# Designing a minibinder against a Neisseriales antibiotic biosynthesis monooxygenase

The target was an antibiotic biosynthesis monooxygenase from Neisseriales.

Target sequence: MQENSLIGKVLEVATLNIISGKTAEFEAAFKLASPLVTSISGYIKHDLVAGIEKPDQYILLIWWESLDAHMIGFRESQEYQQWKELLHKFFAPDTTVLHYTKKF

Starting binder sequence: GEEETEEEFEEVVEEIAKEADEEEAREDLKTLFRLARKNGQLKALGKAFAKNPKWRKIFEALLEEAKR

Here is the predicted structure of the unmutated complex.
Amino acid sequence: MQENSLIGKVLEVATLNIISGKTAEFEAAFKLASPLVTSISGYIKHDLVAGIEKPDQYILLIWWESLDAHMIGFRESQEYQQWKELLHKFFAPDTTVLHYTKKF
Amino acid sequence: GEEETEEEFEEVVEEIAKEADEEEAREDLKTLFRLARKNGQLKALGKAFAKNPKWRKIFEALLEEAKR
């Protein structure tokens, strides 16, 4: 995705703190579950990145066409329920989700 | 490829098998089965279940239901 094509789009930033010792299993589950989010109308692209200083912390970056694509389209879907059932078992309680818009 | 997908299923099935609540584990396995069926990955999932005999009967039952 070219940088200019994302101006005005919404970036979801999920900070995922993975239960100690479960990162390999989390990554396996994430790879298997990713079609649940990539299939959602308004999904653009995503990256999952691992912390260097905090190796049990990941940042999930998802670009959406709009805030509603994430918060309604995905979050109210059956795909999101399956996503939770497969992935949330790996999360420590301090997981956060914020949204941003690309200005330039 | 197919071998990497089988290994990924194996990791997830083994982690679900460690869950203390067996009903929750069973529901997670059903969800995994439906995802694998939708994506054409049931052969890889079946090989992962073969490594964990606790869940083999559940997989076989789900596979029989899906053939209907």

All structures and effects on binding described here were computed, not measured.

## The two helices and their connecting loop

The first design combined V12A in binder helix 1 with L32S in helix 2, and our model suggested that the pair hindered recognition of the target. In the starting binder, Val12 rested against target Ala28, Ala29 and Leu32, while the binder's own Leu32 met target Leu86. The variant could not be placed reliably. Both substitutions removed nonpolar surface, a plausible cost, but their effects could not be separated.

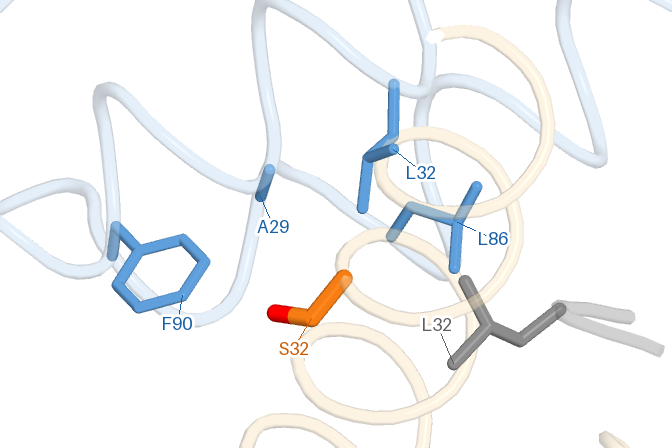
Binder L32S, overlaid on the earlier pose near target Ala29, Leu32, Leu86 and Phe90, with the old side chain gray, the new one orange and target residues blue. Dashes in these pictures mark polar contacts in a single prediction; the text counts only contacts that most of the models share.

One would expect the next design, L32K, to bind more weakly than the current lead, still the starting binder. Its position on the target was uncertain, but lysine probably brought a charge where the binder had offered target Leu86 a hydrophobic partner.

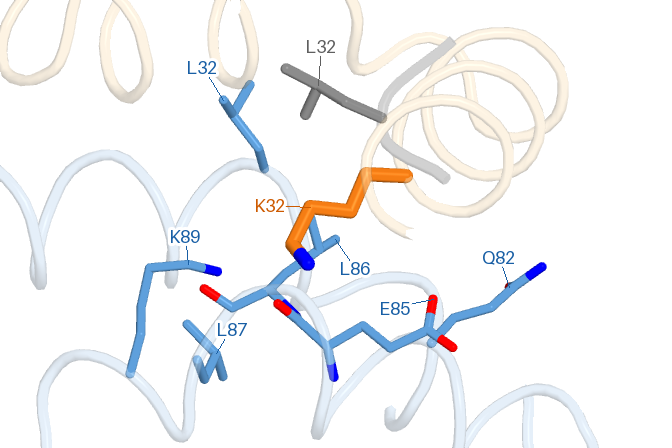
Binder L32K, overlaid on the earlier pose near target Leu32, Glu85, Leu86 and Lys89.

According to the prediction, the E8Y design bound worse than the current lead. Binder Glu8, in helix 1, had lain against target Ala28, Lys31 and Leu32, forming a salt bridge with the lysine. Tyrosine could not supply that charge and may have been too bulky, although there was no trustworthy complex in which to check.

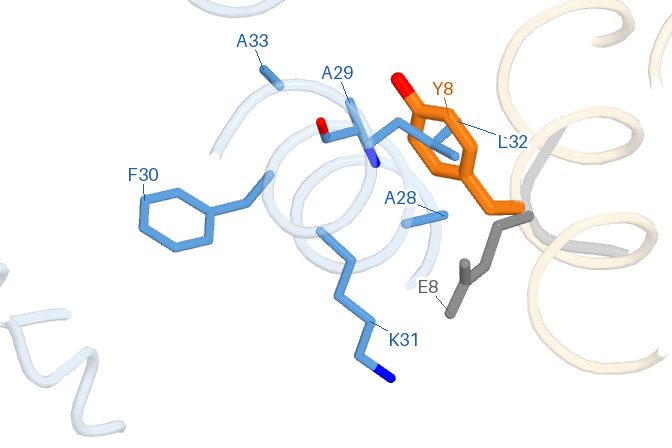
Binder E8Y, overlaid on the earlier pose near target Ala28, Lys31 and Leu32.

Our model suggested that D28N and L32I, made together in helix 2, impaired recognition. Binder Asp28 had formed a salt bridge with target Lys89 while sitting near the like charge of target Glu85, so asparagine would have removed both an attraction and a repulsion. Isoleucine reshaped the side chain facing target Leu86. The binding mode was unresolved, and neither substitution could be singled out.

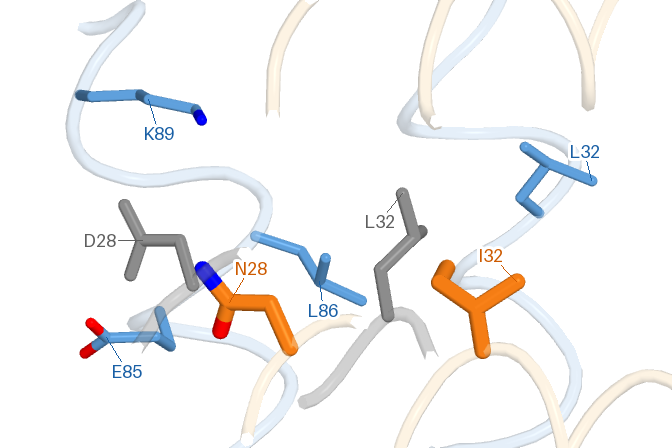
Binder D28N and L32I with target Leu32, Glu85, Leu86 and Lys89.

The E19Y design was expected to hold the target less tightly than the current lead. Binder Glu19, in the loop between the helices, had only grazed target Lys89, and the variant had no dependable placement. Losing a negative charge near that lysine may have mattered, but so faint a contact explained little.

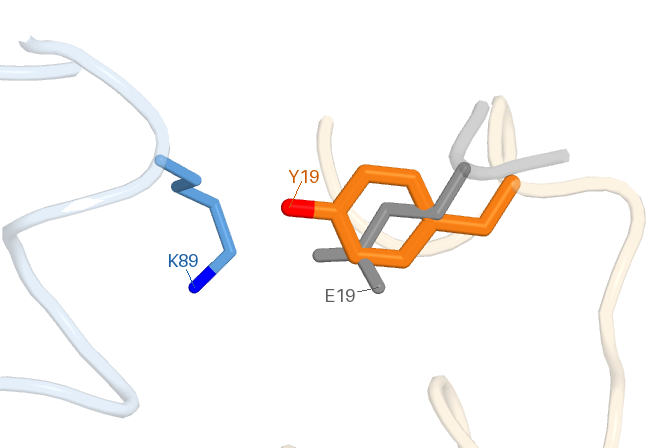
Binder E19Y, overlaid on the earlier pose near target Lys89.

## Helix 1 against target Glu25, Ala28 and Ala29

The prediction had the E11I design binding far better than the current lead. Binder Glu11 had touched target Ala28 while holding its carboxylate close to that of target Glu25. Isoleucine kept the alanine contact and settled against Glu25 as well. The likely explanation was that one substitution both relieved a repulsion and supplied nonpolar surface for the alanine methyl and the glutamate's aliphatic stem. E11I was carried forward.

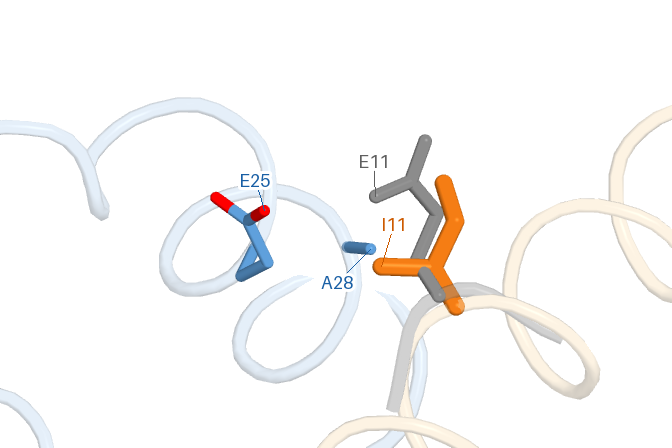
Binder E11I with target Glu25 and Ala28.

Adding V12I and E19Q hindered recognition, our model suggested. Binder Ile12 still met target Ala28 and Ala29 but lost valine's contact with target Leu32. In the current lead, binder Glu19 formed a salt bridge with target Lys89, which glutamine merely brushed. Binder Glu15 also came away from target Glu25. Either substitution could have been responsible, and neither was kept.

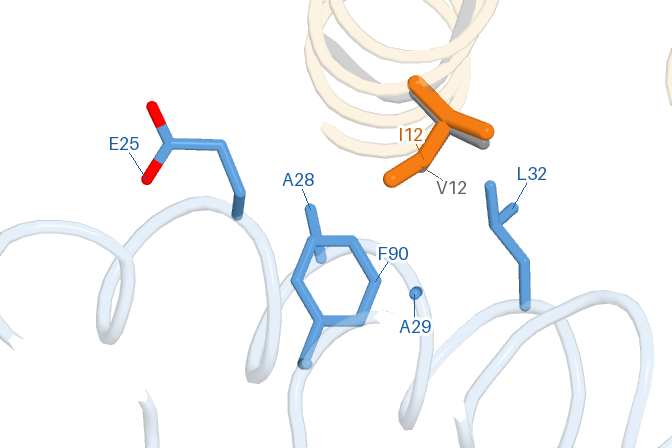
Binder V12I with target Glu25, Ala28, Ala29, Leu32 and Phe90.

One would expect the design with V12A alone to bind more weakly than the current lead. Where valine had covered target Ala28, Ala29 and Leu32, alanine scarcely reached the leucine. In helix 2, binder Leu35 gained a contact with target Leu32, but binder Leu32 and Asn39 parted from target Leu86 and Pro35, respectively. A methyl group seemed too small to fill this hydrophobic patch.

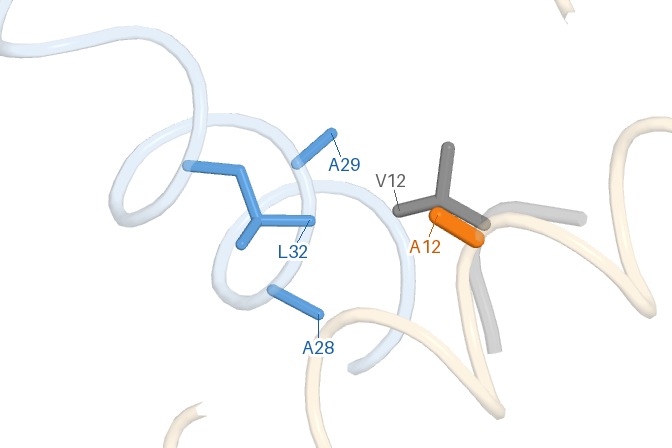
Binder V12A with target Ala28, Ala29 and Leu32.

## Along helix 2

According to the prediction, the design pairing T31F with L35I bound far worse than the current lead. Binder Thr31 had fitted against target Gln82 and Leu86 and hydrogen-bonded to Glu85, whereas phenylalanine only leaned on Glu85. At binder position 35, isoleucine touched target Leu86 instead of Leu36, and binder Leu32 lost its contact with Leu86. The pair appeared to disturb the seating of helix 2, with each substitution's share unknown.

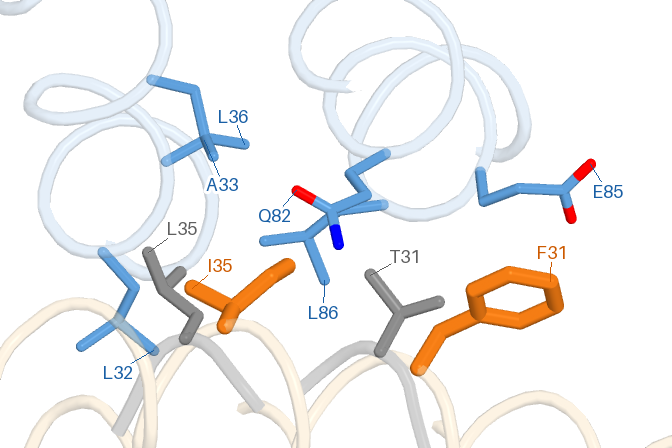
Binder T31F and L35I with target Leu36, Gln82, Glu85 and Leu86.

Our model suggested that N39H had little effect on recognition. Histidine lay against target Pro35 just as asparagine had, so the site seemed to accept either polar side chain. The salt bridge from binder Lys38 to target Glu79 disappeared without evident net cost. The current lead kept Asn39.

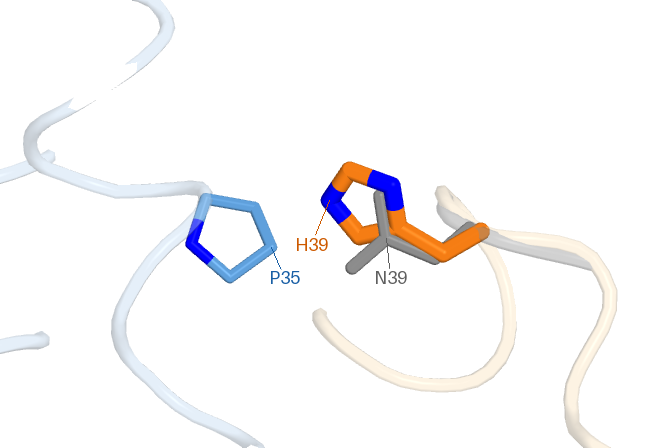
Binder N39H with target Pro35.

The design carrying D28R and R34K was expected to bind more tightly than the current lead. Binder Asp28 had paired with target Lys89 at the price of sitting near target Glu85. Arginine lay along both residues, hydrogen-bonded to the backbone of target Glu85 and Leu86, and also bonded to Glu85 through its own backbone. Binder residue 34 hardly touched target Gln82, whether arginine or lysine.

Nearby, target Lys89 gained a salt bridge from binder Glu24 and packing from binder Glu19, and binder Thr31 rested against target Glu85. Binder Glu15 lost its salt bridge to target Lys22 but also escaped the charge of target Glu25. The contacts pointed toward position 28, though the substitutions were not tested separately. Both were carried forward.

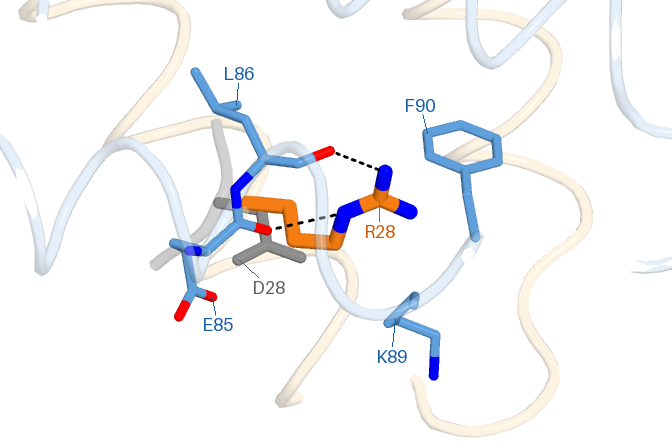
Binder D28R with target Glu85, Leu86, Lys89 and Phe90.

With T31S and K38F, predicted binding was worse than for the current lead. Serine hydrogen-bonded to target Glu85 but gave up threonine's packing against Gln82, Glu85 and Leu86. Phenylalanine exchanged the lysine's salt bridge to target Glu79 for contact with target Leu36. Binder Leu35 picked up target Ala33 and Leu86, while binder Arg28 lost part of its hold on target Glu85 and approached the like charge of Lys89. The new hydrophobic contacts apparently did not repay the combined losses.

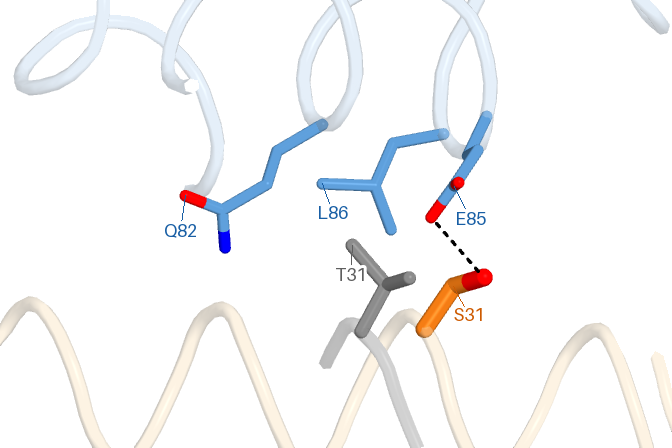
Binder T31S with target Gln82, Glu85 and Leu86.

## The edge of helix 1 and the loop

Our model suggested that E8D enhanced recognition of the target. Aspartate preserved the salt bridge to target Lys31 and the contacts with target Ala28 and Leu32, but no longer packed against the lysine. A shorter, less flexible side chain may have made the same charge pair more economically, although the contacts alone did not explain the gain. E8D joined the current lead.

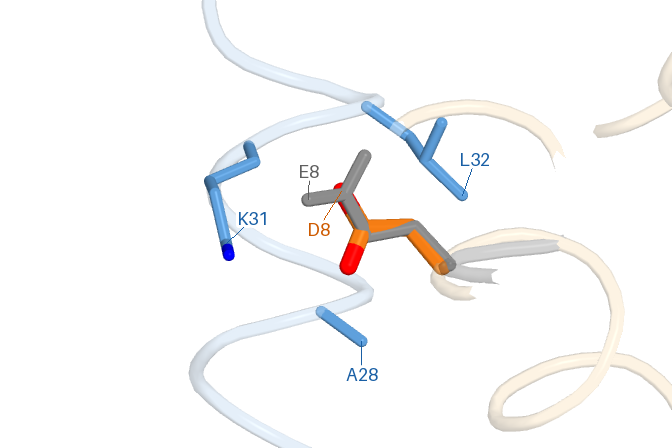
Binder E8D with target Ala28, Lys31 and Leu32.

One would expect the A20S design to bind about as tightly as the current lead. Neither alanine nor serine at this loop position made a lasting contact with the target, so the added hydroxyl presumably had nothing to engage there. It was not kept.

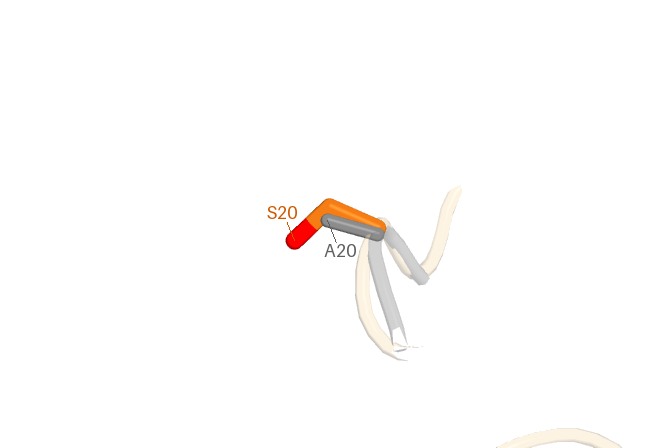
Binder A20S, with no target residue near enough to be drawn.

## Helix 2 against target Leu36, Glu85 and Leu86

According to the prediction, the R28I design bound much like the current lead. Isoleucine still touched target Glu85 but made none of arginine's hydrogen bonds. Binder Glu19 and Glu24 lost contacts with target Lys89, and binder Thr31 with target Glu85, while binder Glu15 regained its salt bridge to target Lys22 and its proximity to Glu25.

Arginine's hydrogen bonds therefore looked dispensable, and the earlier gain may have owed more to removing aspartate, or to R34K. D28N had also removed that charge, but only alongside L32I, which could have masked a benefit. Arg28 stayed in the binder.

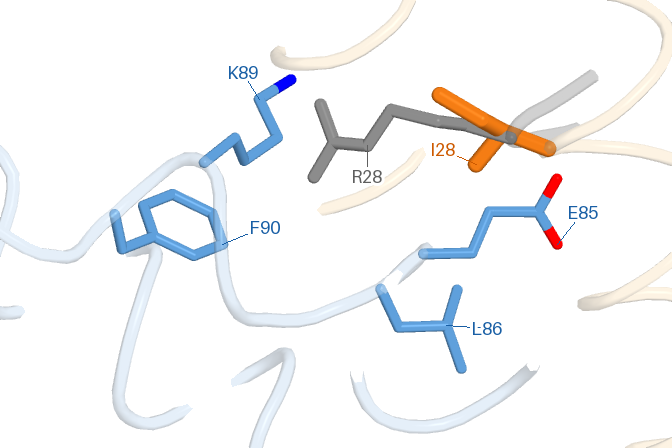
Binder R28I with target Glu85, Leu86, Lys89 and Phe90.

Our model suggested that L35H severely hindered recognition. Binder Leu35 had bridged target Leu32 and Leu36. Histidine instead hydrogen-bonded to the backbone of target Leu32 and lay against Leu36 and Leu86. The disturbance reached helix 1, where binder Ile11, Val12 and Glu15 lost target Glu25, Leu32 and Phe90, respectively. Binder Arg28 gained a salt bridge to target Glu25, but like charges also came together across the interface. A polar ring among these leucines probably shifted the whole binder.

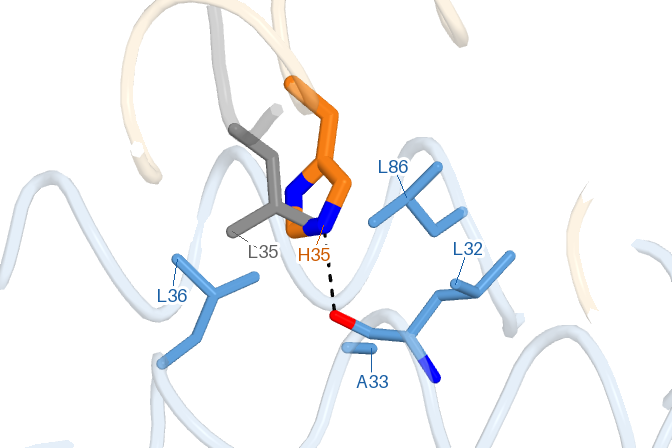
Binder L35H with target Leu32, Ala33, Leu36 and Leu86.

The design with T31S alone was expected to bind more weakly than the current lead. Serine again hydrogen-bonded to target Glu85 while forfeiting the packing against Gln82, Glu85 and Leu86. Elsewhere, contacts were traded: binder Leu35 reached target Leu86, for example, while binder Val12 left target Leu32. Since serine keeps the hydroxyl, this comparison suggested that threonine's methyl group was what mattered.

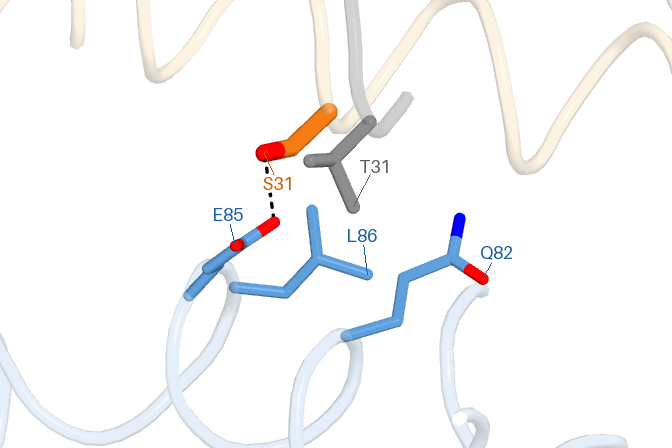
Binder T31S with target Gln82, Glu85 and Leu86.

For A20S with E27D, the prediction showed essentially no change in binding from the current lead. Binder Ser20 again found no stable partner. Binder Glu27 had only skimmed target Glu85, and aspartate placed its charge near that residue, while binder Glu19 gained a salt bridge to target Lys89. These peripheral effects may have been small or may have cancelled, and neither substitution was kept.

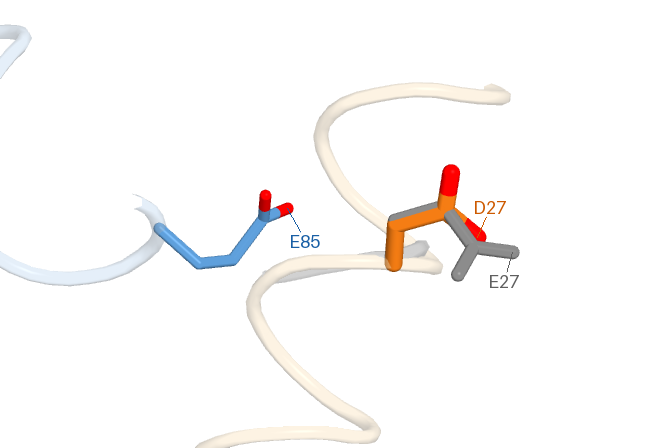
Binder E27D with target Glu85.

## The interface as a whole

The best design carried E8D, E11I, D28R and R34K. It was predicted to bind far better than the starting binder, through a confidently modelled interface.

Final binder sequence: GEEETEEDFEIVVEEIAKEADEEEARERLKTLFKLARKNGQLKALGKAFAKNPKWRKIFEALLEEAKR

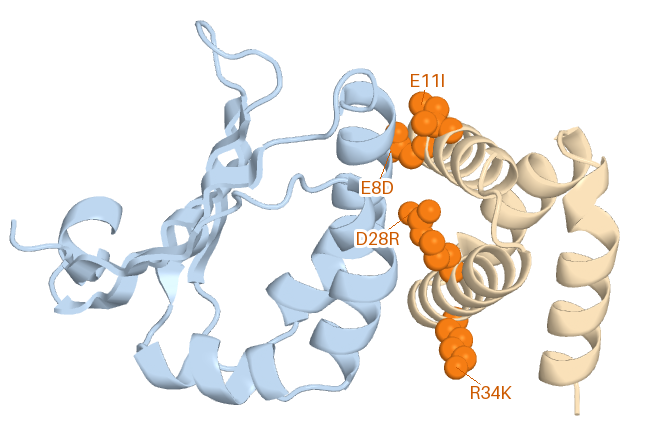
The final complex, with the target pale blue, the binder pale orange and side chains that differ from the start as orange spheres.

The predictions favored a closely fitted hydrophobic centre with complementary charges around it. On binder helix 1, that meant a short acidic residue at position 8 for target Lys31, a nonpolar isoleucine at 11 beside target Glu25 and Ala28, and valine at 12 over target Ala28, Ala29 and Leu32. Binder Phe9 also covered that leucine but was never varied.

On helix 2, they favored threonine at position 31 against target Gln82, Glu85 and Leu86, leucine at 32 for target Leu86, and leucine at 35 for target Leu32 and Leu36. Arginine and isoleucine served about equally at binder position 28, and positions 20, 27 and 39 tolerated the substitutions tried.

The predictions argued against an acid at binder position 11 and, less certainly, at 28. They also disfavored tyrosine in place of the acids at 8 and 19, polar side chains at 32 and 35, and smaller ones at 12 and 31. In the centre of this interface, a new hydrogen bond did not appear to make up for lost packing.